# Side-chain preferences at an antibody interface with cytochrome c553

The target was periplasmic monoheme cytochrome c553: MKKLLVLSTLACLSVSAFAADGATLYKKCAVCHGAKADKVYLNKVPALNTLTAAERLQYMKDYAAGKRNAYGQGAIMKINLKGLTEADFKAIEEYIESLKK

The starting binder was an antibody Fv: VH: QVQLVQSGAEVKKPGASVKVSCKASGYTFATYPINWVRQAPGQGLEWMGWIFPLFGYTNYAQKVQGRVTMTADTSTSTAYMDLRSLRSDDTAVYYCARPPPPEGEPDVDVWGQGTTVTVSS VL: DIVMTQTPLSLSVTPGQPASISCKSSQSLVDDAGDTDLYWYLQKPGQPPQLLIYKVSNRYSGVPDRFSGSGSGTDFTLKISRVEAEDVGIYYCMQDNVLGKTFGQGTKVEIK

Modelled complex:
Amino acid sequence: MKKLLVLSTLACLSVSAFAADGATLYKKCAVCHGAKADKVYLNKVPALNTLTAAERLQYMKDYAAGKRNAYGQGAIMKINLKGLTEADFKAIEEYIESLKK
Amino acid sequence: QVQLVQSGAEVKKPGASVKVSCKASGYTFATYPINWVRQAPGQGLEWMGWIFPLFGYTNYAQKVQGRVTMTADTSTSTAYMDLRSLRSDDTAVYYCARPPPPEGEPDVDVWGQGTTVTVSS
Amino acid sequence: DIVMTQTPLSLSVTPGQPASISCKSSQSLVDDAGDTDLYWYLQKPGQPPQLLIYKVSNRYSGVPDRFSGSGSGTDFTLKISRVEAEDVGIYYCMQDNVLGKTFGQGTKVEIK
Repeated sequence: MKKLLVLSTLACLSVSAFAADGATLYKKCAVCHGAKADKVYLNKVPALNTLTAAERLQYMKDYAAGKRNAYGQGAIMKINLKGLTEADFKAIEEYIESLKK
Repeated sequence: QVQLVQSGAEVKKPGASVKVSCKASGYTFATYPINWVRQAPGQGLEWMGWIFPLFGYTNYAQKVQGRVTMTADTSTSTAYMDLRSLRSDDTAVYYCARPPPPEGEPDVDVWGQGTTVTVSS
Repeated sequence: DIVMTQTPLSLSVTPGQPASISCKSSQSLVDDAGDTDLYWYLQKPGQPPQLLIYKVSNRYSGVPDRFSGSGSGTDFTLKISRVEAEDVGIYYCMQDNVLGKTFGQGTKVEIK
């Protein structure tokens, strides 16, 4: 019982580790978009922190589906998002939103 | 100034491989794709694929899928196209190219000088 | 794959006369942003290709205004209002989408 209560505290941390980690997923994105989502990639791709949360989420879905080719970057973005789920997109979006503080 | 300089002409036998190099200068090599386009004698242009050097992402044309490997070395700003199991109909001039993006980028349309690959028995 | 079909495949023009090249795609080239990713290239004798027109109708830097592009959806046209000796070569249309790129067969333009 007492060890289970301590494990419950650590399990809260483990539950956090079980969920998709937006910060970890974003590390690859940061190479082009900046660690604070504030870089204007190739001097024309708007900084991600200037988009709305809804726009970021929808654009990731559109890129992954091959439906969006903004700034000629559709093929690259599709490959970069390969294998990610909608839950992963949501985790990435929520992480980017947290950087606005 | 933006430049793409390719390796010299190659003569190969059927079944061999060829690796063409493309050295870039004058721009940020790592973050812009290099396309490969070939042209058989007296024929039109055929897109073979591209590589995005920073991550090594590739996209290959269906006709060469399985026989081509595109790689890049960002430390030397050099892209490579390796074509295997060569056939006589692979005889062509091979170009690397950095065509301009659709909008909002500086318009830089740069092609290498071409590399003639001859496949004959 | 998208098929790009050019007509004519060869064109012989008196200097100073107009030329017109048709390019048809097997499917619409309009993307989700409303752009049409259709390009025109010229390959002069002994040279690599060079860009003339991007996104249907935009002249690339340094391209003379006698070149114009038009069209929509699946049907596109390159026009040269007055053909000059330096315009000799093979003209290609090209589509660009997330799956890859496709060139037309080419149209050889010659001076009579």

The site combined helical target residues, including Lys28, Val31, Ile76 and Ile79, with loops around Tyr41 and Asn69. Heavy-chain CDR-H2 lay against the helices, while the light chain met the region around target Lys67 and Asn69.

All structures, and all gains, losses and ties in binding, were computed rather than measured. Numbering is sequential along each chain, and "the template" means the best design at each stage.

## The target loops and neighboring helix

The first mutant was heavy-chain p.Gly104Ser + light-chain p.Asp32Ser. The glycine had grazed target Asn43, and the aspartate had rested against target Lys67. The pair was predicted to favor binding strongly and became the template. Light-chain Ser32 hydrogen-bonded to the backbone of target Lys67, and light-chain Asp31 to that of target Asn69. Heavy-chain Ser104 made no lasting contact, so a better-seated CDR-L1 seemed plausible, although neither substitution was tested alone.

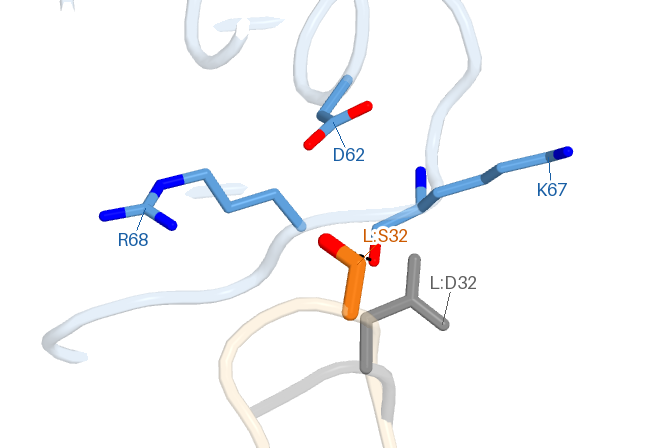
Light-chain p.Asp32Ser, with the old side chain gray, the new one orange, and target Asp62, Lys67 and Arg68 blue. In every panel, a dashed line is a polar contact in that particular model; the text goes by what most predictions agree on, which may be fewer bonds.

Heavy-chain p.Thr31Tyr + p.Phe52Ile replaced a threonine skirting target Tyr41 and Leu42 and a ring lying against target Ile76. Relative to the template, this greatly reduced predicted binding. The complex could not be modelled reliably, leaving lost aromatic packing only a conjecture.

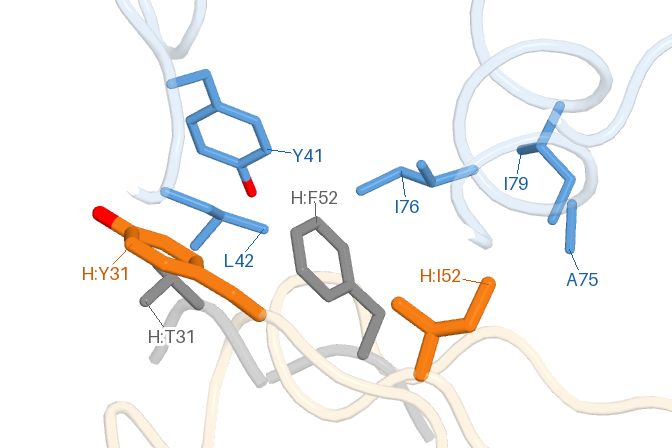
Heavy-chain p.Thr31Tyr + p.Phe52Ile with target Tyr41, Leu42 and Ile76.

Heavy-chain p.Pro33Asn + light-chain p.Asp96Pro altered marginal contacts with target Ile76 and Asn69, respectively. This mutant was expected to bind more weakly than the template. Both contacts stayed marginal, but light-chain Asp31 and Asp37 lost their hydrogen bonds to target Asn69, perhaps because removing one proline and adding another reshaped the loops.

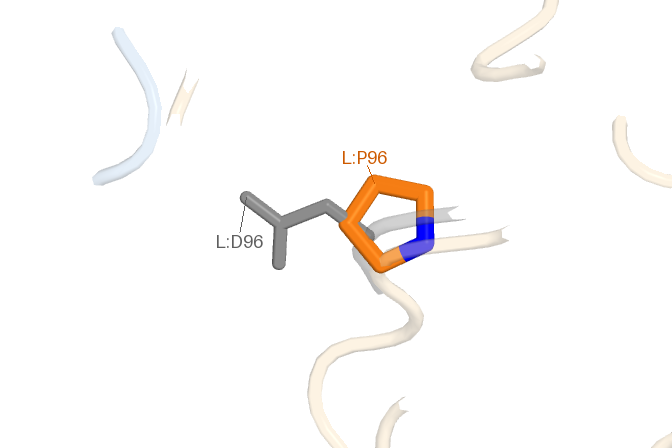
Light-chain p.Asp96Pro, with no target residue near enough to draw.

In heavy-chain p.Pro102Lys + light-chain p.Asp31Asn, the proline had contacted target Tyr71 and the aspartate had bonded to the backbone of target Asn69. Predicted affinity worsened sharply. No dependable structure emerged, though a more positive binder might suit this lysine-rich site poorly.

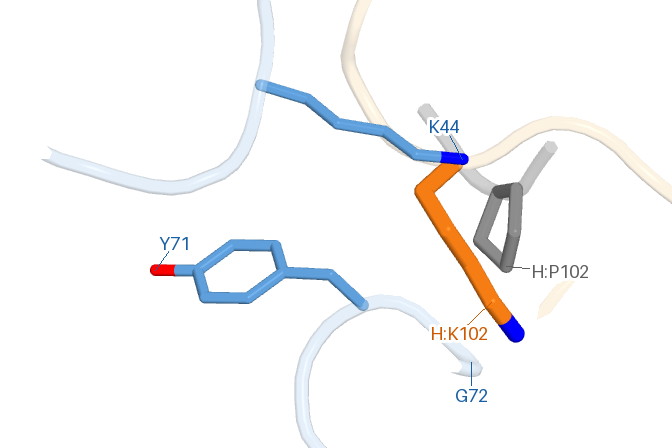
Heavy-chain p.Pro102Lys with target Lys44, Tyr71 and Gly72.

## Around the light-chain loops

Light-chain p.Ser32Phe + p.Val98Ile changed the serine bonded to target Lys67 and a valine nestled among target Gly66, Asn69, Gly74, Ala75 and Lys78. The computed effect on binding, judged against the template, was a large reduction. The binder could not be placed with confidence; either larger side chain may have crowded a close fit.

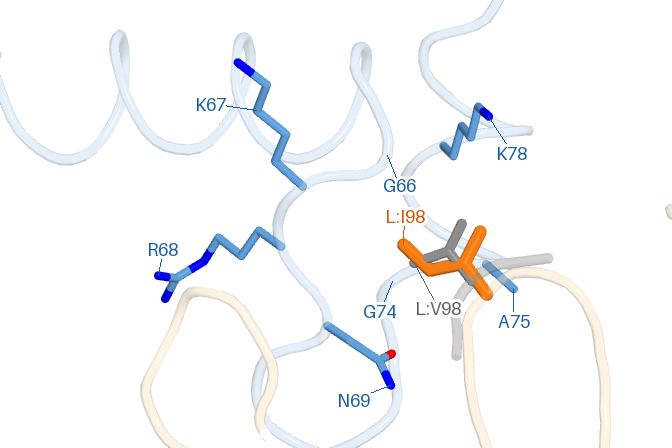
Light-chain p.Val98Ile with target Gly66, Asn69, Gly74, Ala75 and Lys78.

Heavy-chain p.Pro106Asn + light-chain p.Leu99Asp replaced a proline without stable target contact and a leucine that brushed target Lys78. The model made this mutant a tighter partner, and it became the template. Heavy-chain Asn106 remained unengaged, whereas light-chain Asp99 formed a salt bridge with target Lys78. That charge pairing was a likely contributor, though it was not isolated.

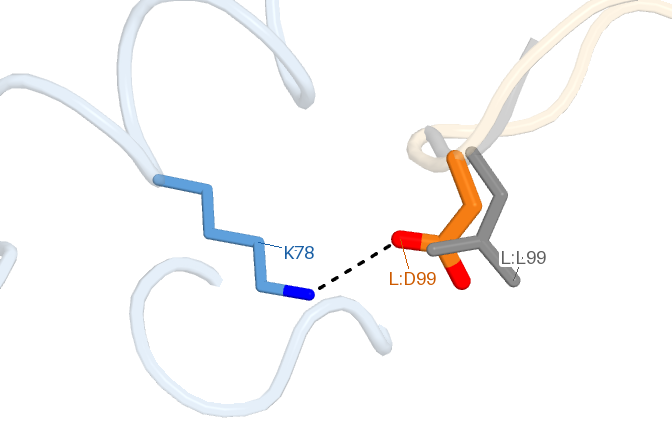
Light-chain p.Leu99Asp with target Lys78.

Light-chain p.Asp31Ser + p.Asp35Tyr removed two carboxylates, the first engaging target Arg68 and Asn69, the second lying at the fringe of target Asn69 to Tyr71. Together they appeared to disfavor binding strongly in the model. Neither replacement held a steady contact, and light-chain Ser32 lost a hydrogen bond to target Asp62, suggesting that CDR-L1 had loosened.

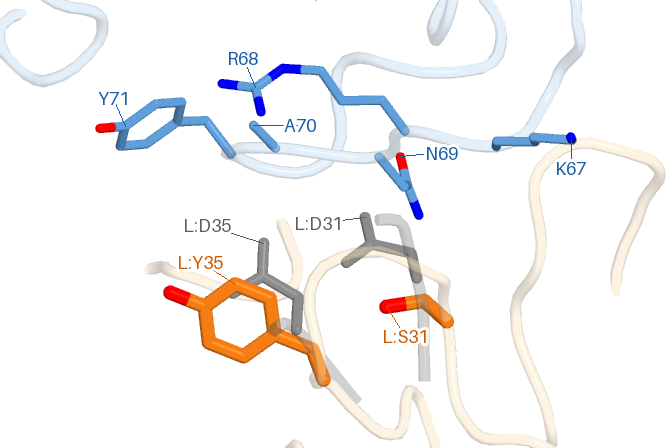
Light-chain p.Asp31Ser + p.Asp35Tyr with target Lys67 through Tyr71.

Heavy-chain p.Tyr32Arg + light-chain p.Asp37Asn changed a ring against target Leu42 and a hydrogen-bond partner of target Asn69. The pair reduced predicted binding relative to the template. Both replacements kept those partners, but among several shifts in CDR-H3, heavy-chain Asp107 lost its salt bridge to target Lys44. Added positive charge may again have been unfavorable.

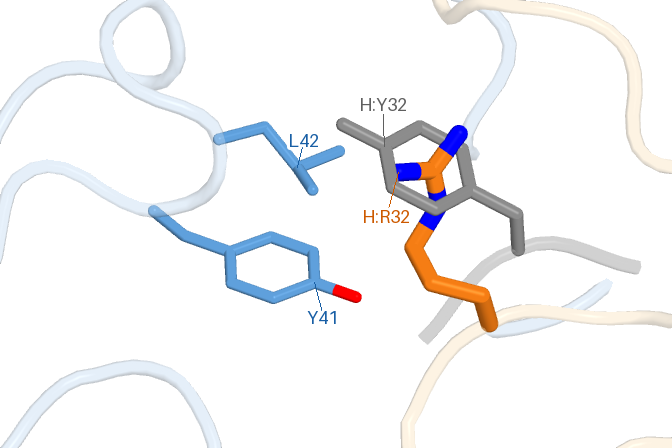
Heavy-chain p.Tyr32Arg with target Tyr41 and Leu42.

## The helical face and the Tyr41 loop

In heavy-chain p.Thr31Gln + p.Tyr57Ser, the threonine had touched target Tyr41, while the tyrosine had covered target Ile76 and Ile79 and hydrogen-bonded to target Lys28 and Asn80. The mutant was expected to bind less tightly than the template. The glutamine leaned on target Leu42, and the serine retained only target Ile79, probably being too short to reach the polar partners.

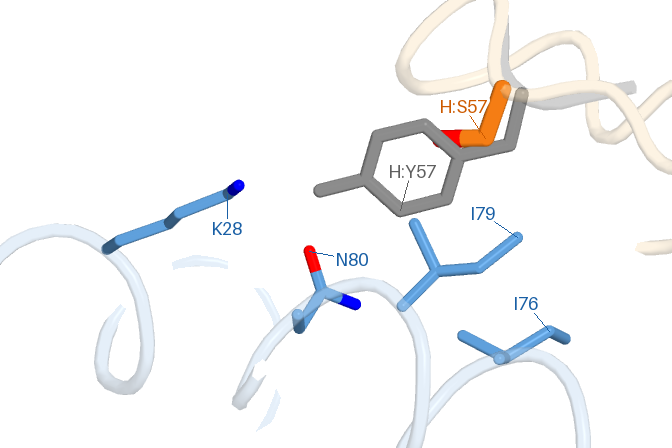
Heavy-chain p.Tyr57Ser with target Lys28, Ile76, Ile79 and Asn80.

Heavy-chain p.Phe55Val + p.Tyr57Leu removed the same tyrosine and a phenylalanine lying against target Lys28 and Val31. Computed affinity fell steeply. The valine scarcely reached target Val31, and the leucine met only target Ile79. Hydrophobicity apparently could not replace the rings' reach and the tyrosine's hydrogen bonds.

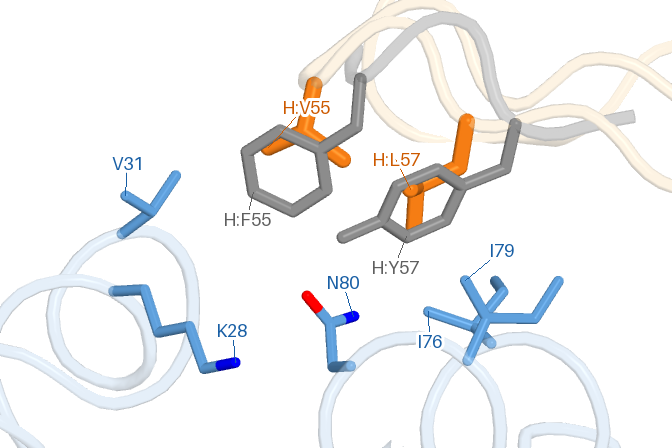
Heavy-chain p.Phe55Val + p.Tyr57Leu with target Lys28, Val31, Ile79 and Asn80.

Heavy-chain p.Thr31Asp + p.Pro33Arg altered the contact with target Tyr41 and a glancing one with target Ile76. The predicted effect on binding was about neutral, and the template was retained. The aspartate hydrogen-bonded to target Tyr41, and the arginine to the backbone of target Gly72. These bonds may only have repaid the cost of shedding water from two charged groups.

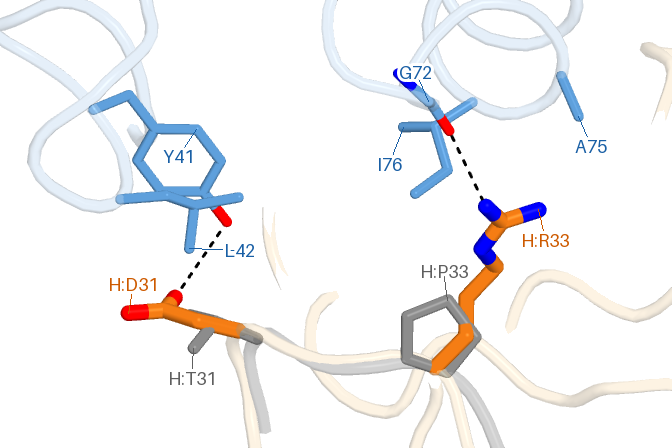
Heavy-chain p.Thr31Asp + p.Pro33Arg with target Tyr41, Gly72 and Ile76.

Heavy-chain p.Tyr57Arg + light-chain p.Ser32Thr replaced the tyrosine bridging target Lys28 and Asn80 and the serine bonded to target Asp62 and Lys67. The result was modelled as a much looser partner than the template. The arginine lost both hydrogen bonds and sat near target Lys28, where like charges probably repelled. The threonine kept its bonds to target Lys67 but not to target Asp62.

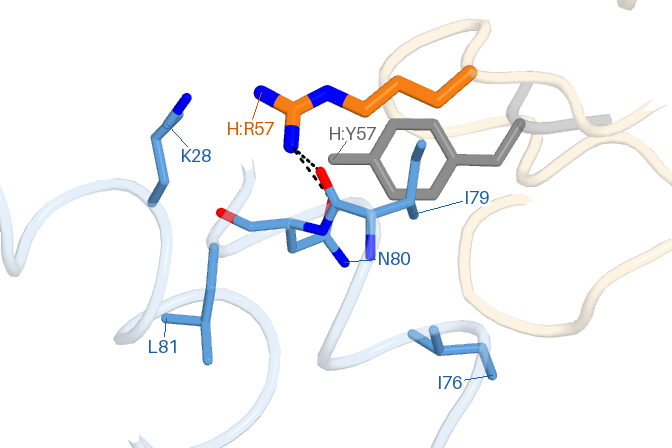
Heavy-chain p.Tyr57Arg with target Lys28, Ile79 and Asn80.

## The surroundings of target Asn69 and Tyr41

In heavy-chain p.Thr31Asp + light-chain p.Asp37Phe, the old residues had rested on target Tyr41 and hydrogen-bonded to target Asn69, respectively. The pair appeared to favor binding in the model and became the template. Heavy-chain Asp31 bonded to target Tyr41 and touched target Leu42, while light-chain Phe37 lay against target Asn69. Since the heavy-chain substitution had also featured in a neutral mutant, the ring's packing may have mattered more, but neither was tested singly.

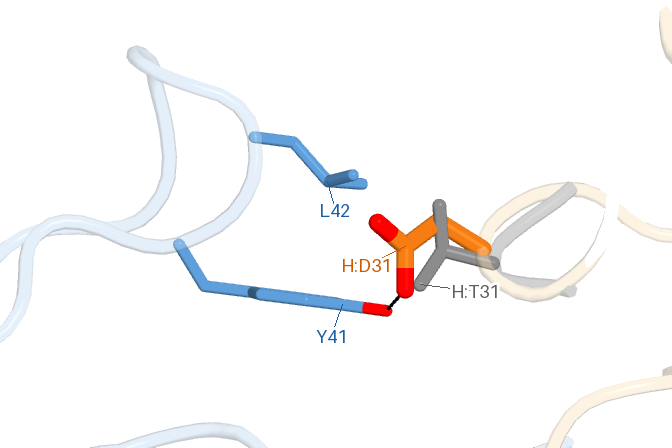
Heavy-chain p.Thr31Asp with target Tyr41 and Leu42.

Light-chain p.Asp31Arg + p.Asp99Pro removed the acid beside target Arg68 and Asn69 and the one paired with target Lys78. This greatly reduced predicted binding relative to the new template. The arginine contacted target Lys67 instead, and the proline merely grazed target Ala75. Losing the salt bridge and reversing a charge probably spoiled the match to this basic surface.

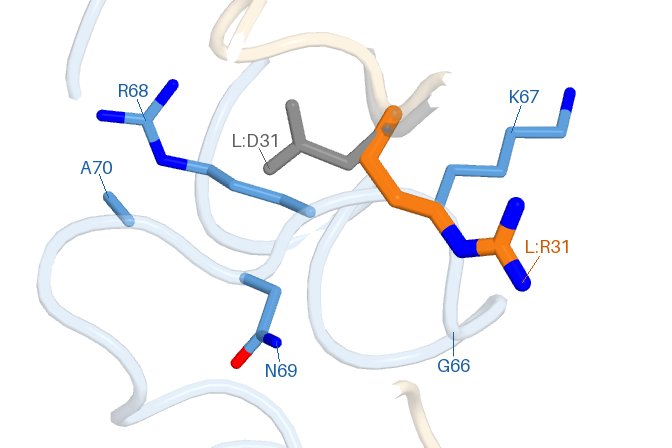
Light-chain p.Asp31Arg with target Lys67, Arg68 and Asn69.

Light-chain p.Phe37Ser + p.Val98Gln exchanged the ring on target Asn69 and the valine lodged between the target's loop and helix. Weaker binding than the template's was expected. The serine hydrogen-bonded to target Asn69, but the glutamine lacked the valine's contacts with target Gly66 and Lys78, suggesting that a polar bond did not compensate for poorer packing.

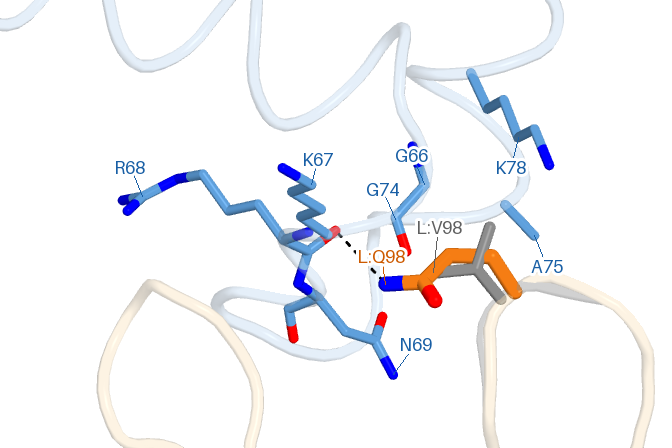
Light-chain p.Val98Gln with target Gly66, Asn69, Gly74, Ala75 and Lys78.

Heavy-chain p.Asp31Leu + p.Pro33Val replaced the aspartate bonded to target Tyr41 and the proline against target Ile76. Predicted affinity was roughly maintained, and the template stood. The leucine contacted only target Leu42, and the valine just reached target Ile76, implying that the lost hydrogen bond was dispensable.

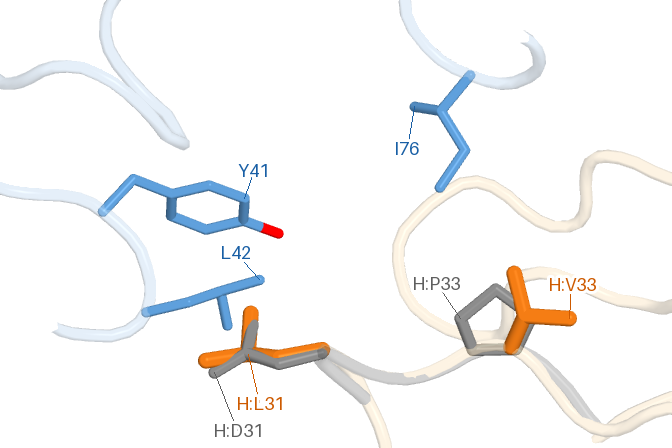
Heavy-chain p.Asp31Leu + p.Pro33Val with target Tyr41, Leu42 and Ile76.

## The interface as a whole

The best design carried heavy-chain p.Thr31Asp + p.Gly104Ser + p.Pro106Asn and light-chain p.Asp32Ser + p.Asp37Phe + p.Leu99Asp. It was predicted to bind far better than the start, with a confidently modelled interface.

Its sequence was: VH: QVQLVQSGAEVKKPGASVKVSCKASGYTFADYPINWVRQAPGQGLEWMGWIFPLFGYTNYAQKVQGRVTMTADTSTSTAYMDLRSLRSDDTAVYYCARPPPPESENDVDVWGQGTTVTVSS VL: DIVMTQTPLSLSVTPGQPASISCKSSQSLVDSAGDTFLYWYLQKPGQPPQLLIYKVSNRYSGVPDRFSGSGSGTDFTLKISRVEAEDVGIYYCMQDNVDGKTFGQGTKVEIK

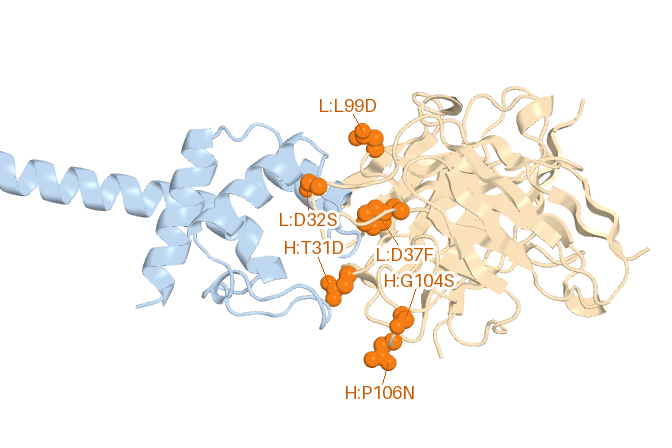
The final complex, with the target pale blue, the binder pale orange and side chains differing from the start as orange spheres.

Because substitutions came in pairs, preferences at single positions remained inferences. On the light chain, the predictions favored aspartates at 31 and 99, facing target Arg68 and Lys78, and a small serine at 32 beside the backbone of target Lys67. They also favored light-chain Phe37 against target Asn69 and a compact light-chain Val98 between loop and helix.

On the heavy chain, they favored aromatics at 52, 55 and 57 over the helices, with Tyr57 supplying both packing and hydrogen bonds. The best design also kept heavy-chain Tyr32, Pro102 and Asp107 against target Leu42, Tyr71 and Lys44, respectively, while heavy-chain positions 31 and 33 tolerated some variation. The predictions argued against shrinking the CDR-H2 rings, enlarging light-chain residues 32 and 98, introducing proline into CDR-L3, or adding positive charge near the target's lysines and Arg68.